# Nanobody design against a Burkholderiales Smr domain

A glutamine on a strand of this target, an Smr domain-containing protein from Burkholderiales, offers its backbone to the starting nanobody as a hydrogen-bonding partner. Nearby lie leucines, a loop and a helix bearing acidic side chains. All structures and binding effects described here come from computation, not from experiment.

Target sequence: MLQALSDEIDVESLLDTDETLSFRRDTISLEVVRKLRRGHWSLQAQLDLHGLRRDGAREALGHFISDSARLGLRCVRVIHGKGHGSPGREPVLKGRVRRWLVQKQEVLAFVQARASDGGTGALIVLLNSP

Starting nanobody: QVQLQESGGGLVQPGGSLRLSCSASGSEFRIPLMGWYRQALGKQRELVANITSNGNADYIDSVKGRFTISRDNAKNMVYLQMNSLKPEDTAVYFCNANGWFRLGDSSSGDYWGQGTQVTVSS

The two are predicted to dock like this:
């Protein structure tokens, strides 16, 4: 259940090639992704990674996903920032967050947030929860 | 619904030490970032130190080498050991937790304690 996240795994081949680089498990239909993008599931929690360094953000994300699944949440938002170029130039968290999310078994799919939900600075994540 | 409670403030002579503690209760999630801020009379609140759940700590330059932040995740506690205290350290110290929140209304992404006074007499 709990698994360590890695920066070294190349997951680009697992990402959809659509304009927003979405993700779905093999068992998840494209219609589920469309529903997720349209806001079919209400957002139940969010994680804001602004200001966290890579290692802290990686751990915080892993904890957040595991805790959200344990709490039975279906749909959550991860804010990684569009960033005001923070010290260390960590506006690149967007790509890393996607790589980390595909490694969590609880994650069924994610899409880029709509403008009303954070736009290019956030992902909307569908979880496998009871 | 996260509640933060600070303790450990007080009056101390220059060169003295204090240890601040903060307990967090009511969190449904592991808290990604906890820290200490301070606000001196007539000034804006400023960061002093923060620490991630995996133990990475950051400090402002004026306290490096004198202050140590630490964290006990099992107890949801964060501590600030303050050594070699100076009059300029006099302030109300606030515990902070942030990085996540439950959605369902317009409430905040940050949680704050009520503050504990630290006074370094000159």
């Amino acid at each position: 259940m709990l698994q360590a996240l890695s920066d070294e795994i190349d997951v680009e081949s697992l990402l959809d090639t659509d304009e927003t680089l979405s993700f779905r498990r093999d068992t998840i239909s494209l219609e589920v992704v469309r529903k997720l993008r349209r806001g079919h599931w209400s957002l139940q929690a969010q994680l804001d990674l602004h200001g966290l360094r890579r290692d802290g953000a990686r751990e915080a994300l892993g904890h957040f996903i595991s805790d959200s699944a344990r709490l039975g949440l279906r749909c959550v938002r991860v804010i990684h920032g569009k960033g005001h170029g923070s010290p260390g130039r960590e506006p690149v968290l967007k790509g890393r967050v996607r790589r980390w999310l595909v490694q969590k078994q609880e994650v069924l799919a994610f899409v880029q947030a709509r403008a009303s939900d954070g736009g290019t600075g956030a992902l909307i994540v569908l979880l496998n929860s009871p | 619904q996260v509640q933060l409670q600070e303790s450990g403030g007080g009056l101390v002579q220059p060169g003295g030490s204090l240890r601040l503690s903060c307990s967090a209760s009511g969190s449904e999630f592991r808290i990604p970032l906890m820290g200490w801020y301070r606000q001196a009379l007539g000034k804006q609140r400023e960061l002093v130190a923060n620490i991630t759940s995996n133990g990475n700590a950051d400090y402002i330059d004026s306290v490096k080498g004198r202050f140590t932040i630490s964290r006990d995740n099992a107890k949801n506690m964060v501590y600030l050991q303050m050594n070699s205290l100076k009059p300029e350290d006099t302030a109300v110290y606030f515990c902070n937790a942030n990085g996540w929140f439950r959605l369902g209304d317009s409430s905040s992404g940050d949680y704050w304690g009520q503050g504990t006074q630290v006074t370094v007499s000159s």

Both chains are numbered sequentially, without antibody numbering. The nanobody's CDR3 pairs with the backbone of target Gln44, Gln46 and Asp48. CDR1 lies mainly along the helix, from target Ala60 to Leu71, and CDR2 meets target Arg53, Gly56 and Glu59. Substitutions are always in the nanobody, and each variant is made from and compared with the working design, the best so far.

## The Leu52 patch and its surroundings

The first variant combines Pro32→Phe, Asn54→Asp and Asn98→Arg, and computed binding goes up. Where proline touched only target Ala60, Phe32 also reaches Leu47 and Leu52. Asp54 hydrogen-bonds to target His63 and, through backbone, to Glu59, despite their like charges. Arg98 bonds to the backbone of target His50 and rests on Leu52, whereas asparagine had no steady partner. The pose shifts and the nanobody's Phe29 loses several contacts, so credit is hard to divide. This becomes the working design.

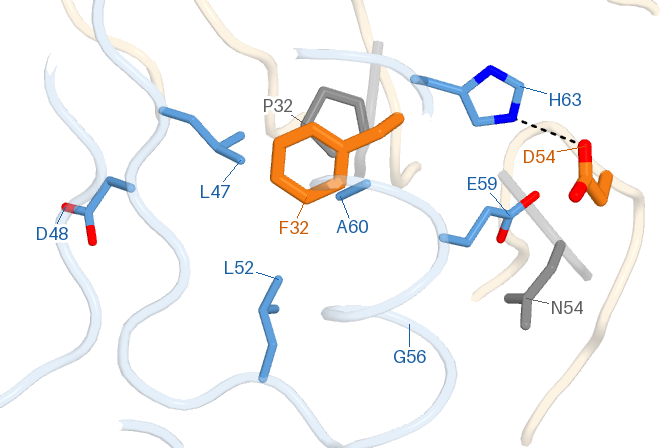
Pro32→Phe and Asn54→Asp near target Leu47, Leu52, Glu59, Ala60 and His63, with old side chains gray, new ones orange and target residues blue. Here and below, any dashes link polar atoms that lie close in one sampled model; the text follows the consensus of the predictions, so the two can differ.

With Arg30→Ser, Asp58→Tyr and Leu103→Phe, predicted affinity falls sharply. The model cannot place this variant reliably, so its contacts are unknown. Arg30 had no steady partner, but Asp58 formed a salt bridge with target Arg53, and Leu103 lay along target Leu43 to Gln46. Disturbing either could contribute.

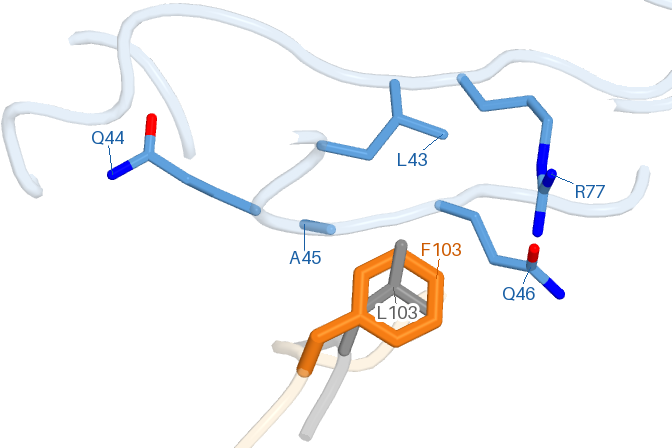
Leu103→Phe beside target Leu43 to Gln46 and Arg77.

Phe32→Glu, Thr52→Trp and Asp54→Glu together send computed binding far down. Glu32 bonds to target His63 but gives up Leu47 and Leu52. Trp52 leans on target Leu52 and Gly56, without threonine's hydrogen bond to Glu59, and Glu54 only grazes the helix. A carboxylate is probably a poor replacement for a ring beside leucines, though the lost hydrogen bonds may matter too.

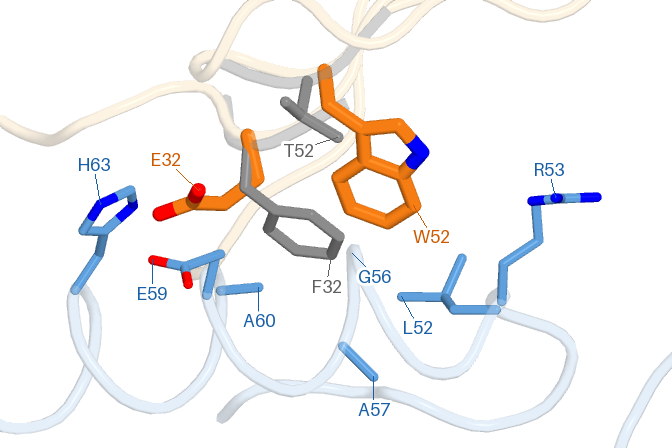
Phe32→Glu and Thr52→Trp near target Leu52, Gly56, Glu59, Ala60 and His63.

## The strand at Gln46 and the helix at Glu59

Leu103→Tyr, on its own, raises predicted affinity. Tyrosine keeps leucine's packing along target Leu43 to Gln46 and its backbone bond with Gln44, while adding hydrogen bonds to Gln46 and Arg77. A ring with a polar tip seems to suit this partly polar surface. Elsewhere, the nanobody's Arg98 gains a salt bridge with target Asp48, and its Arg102 meets target Leu73. Tyr103 joins the working design.

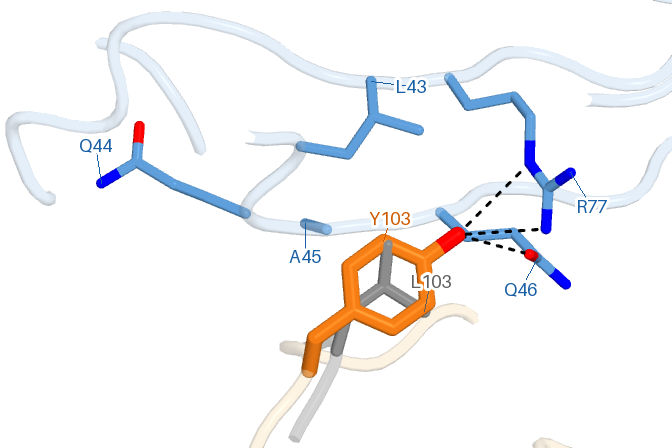
Leu103→Tyr beside target Leu43, Gln44, Gln46 and Arg77.

The next variant carries Ser53→Asp, Asp54→Gly and Asp58→Tyr, and computed binding goes down steeply. Serine's hydrogen bond to target Glu59 gives way to a second negative charge close to that carboxylate, a likely source of repulsion. Gly54 retains only the backbone bond to Glu59. Tyr58 still lies against target Arg53 but cannot form a salt bridge, and Arg98's bridge to target Asp48 also disappears.

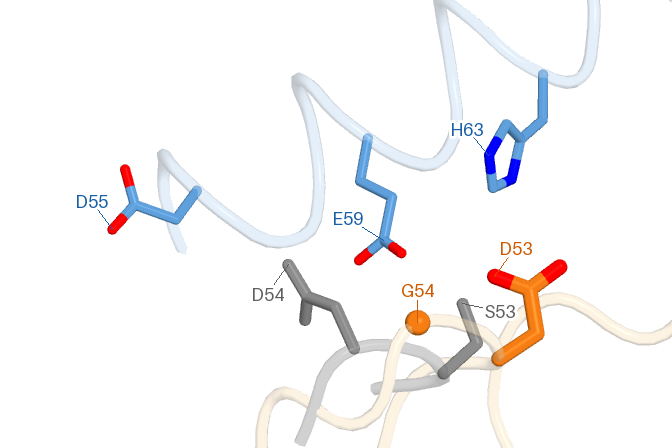
Asp54→Gly and Ser53→Asp near target Asp55, Glu59 and His63.

Asp54→His, Asn56→Tyr and Phe101→Ser bring a large fall in predicted affinity. His54 trades target Glu59 for His63, and Tyr56 finds target Asp55 and Glu59 where asparagine had no steady contact. Ser101 only brushes the strand, losing phenylalanine's backbone pairing with target Gln46. Serine favors strand geometry less than phenylalanine does, which may loosen CDR3, but the whole pose also moves.

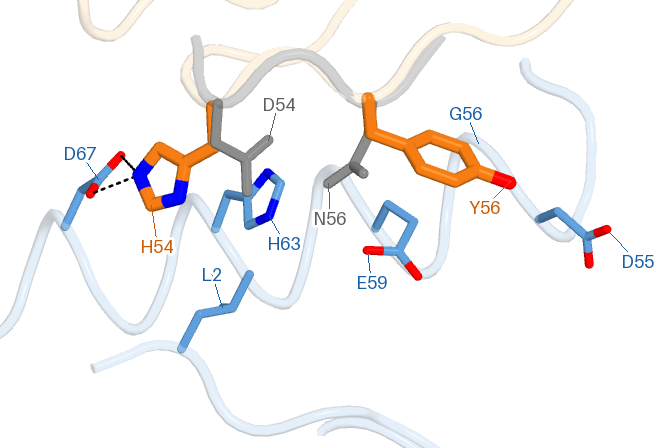
Asp54→His and Asn56→Tyr near target Asp55, Glu59 and His63, with the old binder laid onto the new pose.

## Asp48, His50 and the adjoining surfaces

When Asp58→Glu, Arg98→Leu and Phe101→Trp are combined, computed binding drops a long way, and no dependable pose emerges. Arg98 had hydrogen-bonded to target Asp48 and His50 and paired with Asp48's charge, none of which a leucine side chain can do. That is a plausible cause, although the residues facing target Arg53 and Gln46 change as well.

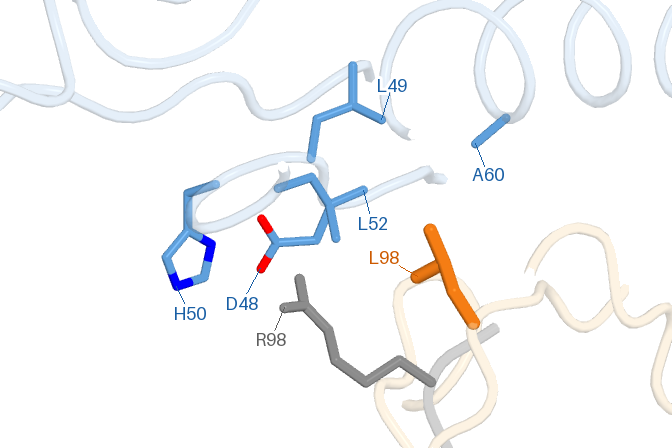
Arg98→Leu near target Asp48, His50 and Leu52.

Predicted affinity falls heavily with Leu33→Ile and Tyr103→Thr. Position 33 moves from target Leu52 to Gly56. Thr103 keeps hydrogen bonds along the strand, but its packing shrinks to target Gln44 and it no longer reaches Arg77. Arg98 also loses its salt bridge. Polar bonds perhaps cannot make up for the reduced nonpolar cover.

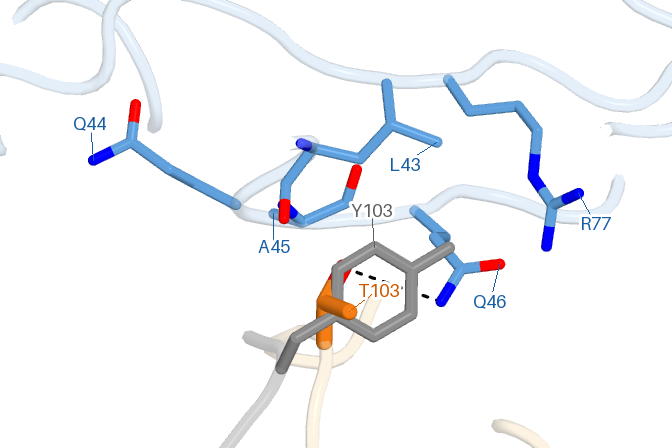
Tyr103→Thr beside target Leu43 to Gln46 and Arg77.

For Phe32→Ile with Arg98→Tyr, computed binding is much lower. Ile32 touches target Ala60 and His63 but neither Leu47 nor Leu52. Tyr98 covers those leucines instead and bonds to the Asp48 backbone, yet lacks arginine's salt bridge and its bonds to His50. The pose shifts, and the nanobody's Ser53 and Asp54 lose their hydrogen bonds to target Glu59. Covering the leucines from another position apparently does not compensate.

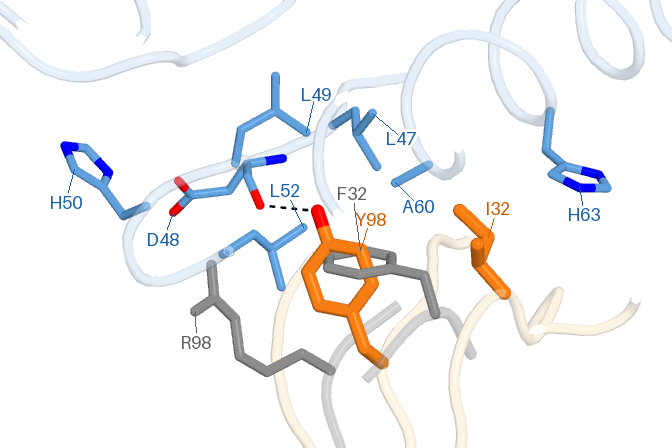
Arg98→Tyr and Phe32→Ile near target Leu47, Asp48, His50, Leu52 and Ala60.

## CDR3 and the strand edge

Phe101→Val leaves predicted affinity essentially unchanged. Valine loses the ring's packing against target Gln46 but preserves the backbone pairing, which suggests that the main chain matters most here. Arg98's salt bridge and Arg102's contact with target Leu73 also lapse at no evident cost. The working design keeps phenylalanine.

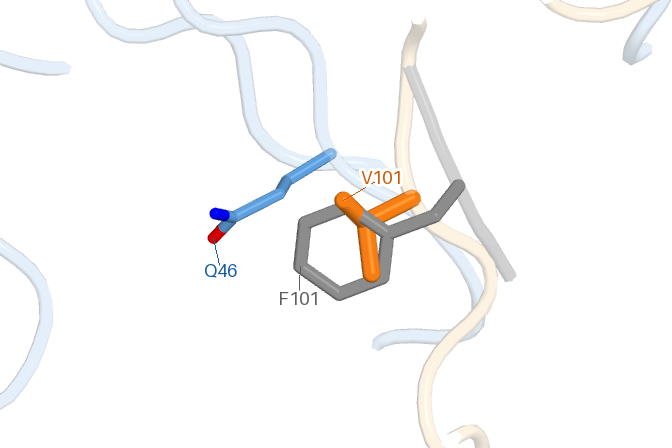
Phe101→Val beside target Gln46.

After Asp105→Glu, computed binding stays about level. Neither side chain has a steady contact with the target, so lengthening this one probably changes little at the interface. The substitution is not kept.

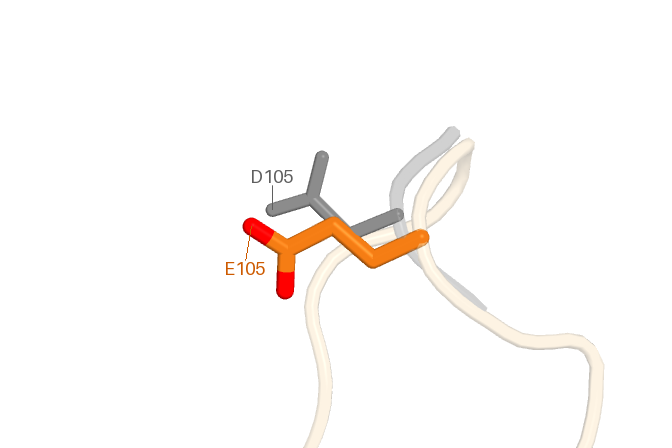
Asp105→Glu, with no target residue close enough to be drawn.

Phe32→Leu, Arg98→Leu and Phe101→Leu lower predicted affinity greatly and leave the pose uncertain. Since position 101 has just tolerated valine, the likelier causes are the removal of the ring from target Leu47 and Leu52 and of arginine's bonds to Asp48 and His50. Without a reliable structure, this remains an inference.

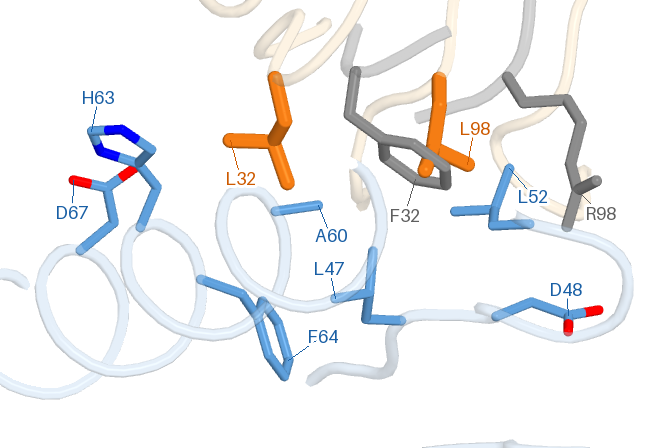
Arg98→Leu and Phe32→Leu near target Leu47, Asp48, Leu52 and Ala60.

A variant with Ser53→Lys, Phe101→Val and Tyr103→Leu shows a rise in computed binding. Lys53 makes a backbone hydrogen bond with target Glu59 in place of serine's bond. Val101 both pairs with and touches target Gln46, while Leu103 holds the strand without tyrosine's bonds to Gln46 and Arg77. The contacts do not clearly explain the gain. Positive charge near Glu59 may help, though no salt bridge appears and lysine is not tested alone. All three pass into the working design.

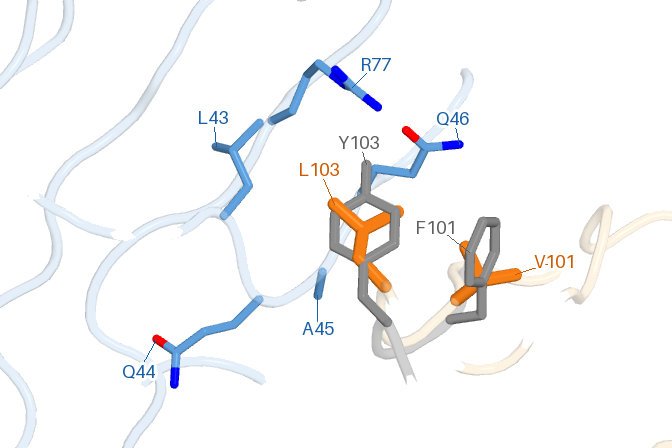
Tyr103→Leu and Phe101→Val along target Leu43 to Gln46, with Arg77.

## Arg53, Asp55 and the wider interface

Asn56→Ile and Asp58→Gln make predicted affinity rise. In the working design, Asn56 hardly reached target Glu59, and Asp58 had only slight contact with target Arg53. Now Ile56 sits against target Asp55 and Gln58 against Arg53. Closer packing on these charged side chains, with no new ion pair, may account for the gain. Both substitutions are carried forward.

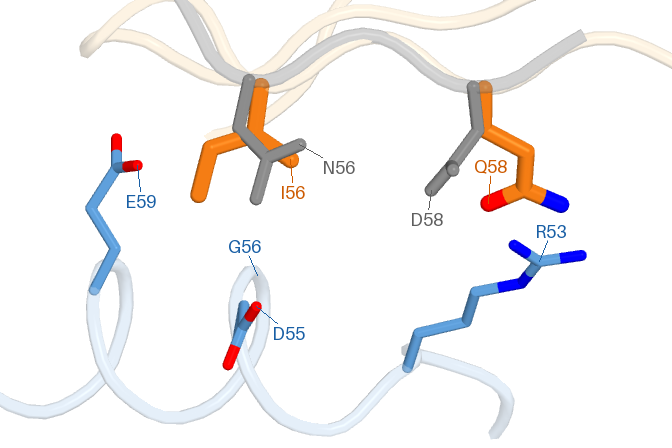
Asn56→Ile and Asp58→Gln near target Arg53, Asp55 and Glu59.

Computed binding goes down substantially with Arg98→Ser and Leu103→Ile, and the model settles on no trustworthy pose. Serine is probably too short to replace arginine's bonds to the backbone of target Asp48 and His50. Isoleucine, branching nearer the main chain, may also fit the Leu43 to Gln46 surface less well than leucine.

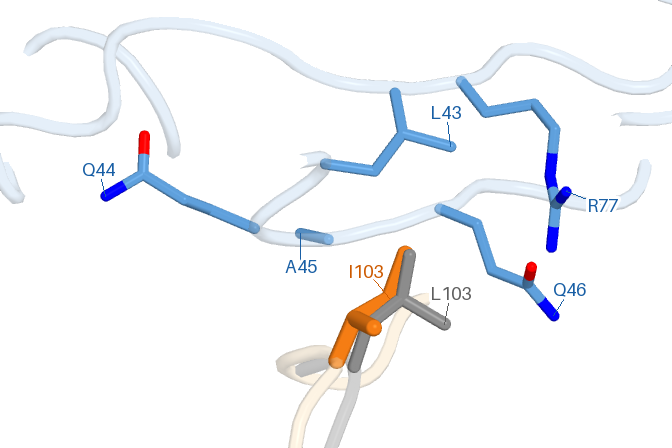
Leu103→Ile beside target Leu43 to Gln46 and Arg77.

Phe32→Pro alone restores the starting residue, and predicted affinity falls steeply. The ring's packing on target Leu47, Leu52 and Ala60 dwindles to faint contact with Leu47 and Ala60. The nanobody's Leu33 picks up target Leu52, but Lys53 loses its bond to Glu59. This isolates the contribution of Phe32, which seems to fill the nonpolar patch and steady the neighboring CDR2.

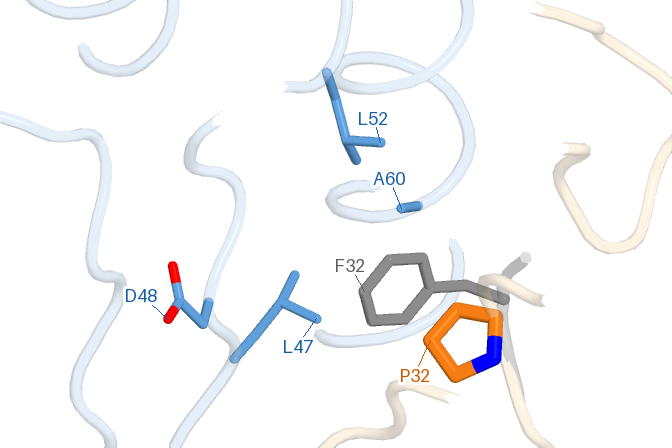
Phe32→Pro near target Leu47, Leu52 and Ala60.

With Phe32→Met, Gln58→Met and Leu103→Phe, computed binding ends up far lower, and the placement is again unreliable. The replaced residues had packed on the target's Leu52 patch, Arg53 and the strand, respectively. Flexible methionine may be a poor stand-in for the ring at 32, but the three effects cannot be separated.

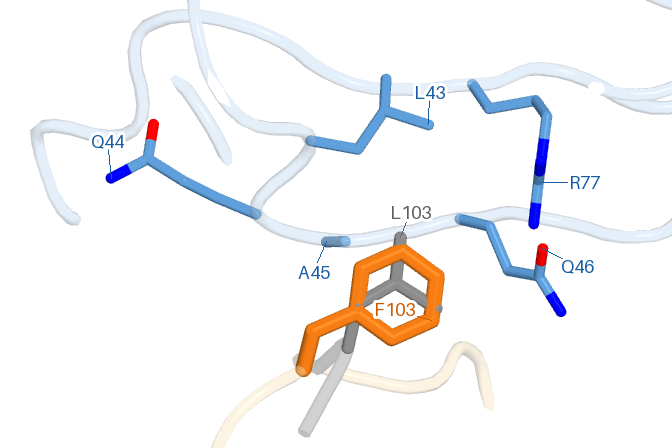
Leu103→Phe against target Leu43, Gln44, Ala45 and Gln46.

## What the predictions favor

The best design is the variant that introduces Ile56 and Gln58. It also carries Phe32, Lys53, Asp54, Arg98 and Val101, with position 103 back at leucine. Its modelled interface is confident, and its predicted affinity is far above that of the starting nanobody.

Final nanobody: QVQLQESGGGLVQPGGSLRLSCSASGSEFRIFLMGWYRQALGKQRELVANITKDGIAQYIDSVKGRFTISRDNAKNMVYLQMNSLKPEDTAVYFCNARGWVRLGDSSSGDYWGQGTQVTVSS

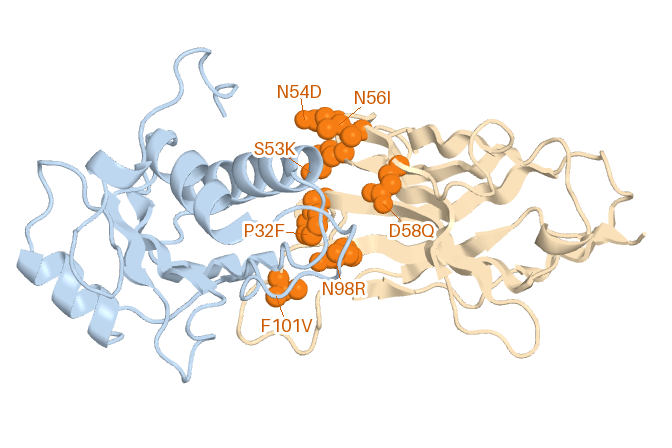
The final complex, with the target pale blue, the nanobody pale orange and side chains that differ from the start as orange spheres.

The predictions favor phenylalanine at nanobody position 32, over target Leu47, Leu52 and Ala60. They also favor arginine at 98, donating hydrogen bonds to the backbone of target Asp48 and His50, although its replacements always come with other changes. Trp100, never varied, covers target Ala45, Leu47, Phe64 and Leu71.

Along the strand, the models favor preserving backbone pairing with target Gln46 and Gln44, using valine or phenylalanine at 101 and leucine or tyrosine at 103. In CDR2, the preferred combination has Thr52, Lys53 and Asp54 hydrogen-bonding to target Glu59, with Ile56 and Gln58 packing on target Asp55 and Arg53.

Proline at 32 is the clearest thing to avoid. On the weaker evidence of combined substitutions, the predictions also disfavor other nonaromatic residues at 32, loss of Arg98, an acid at 53, serine at 101, and threonine, isoleucine or phenylalanine at 103.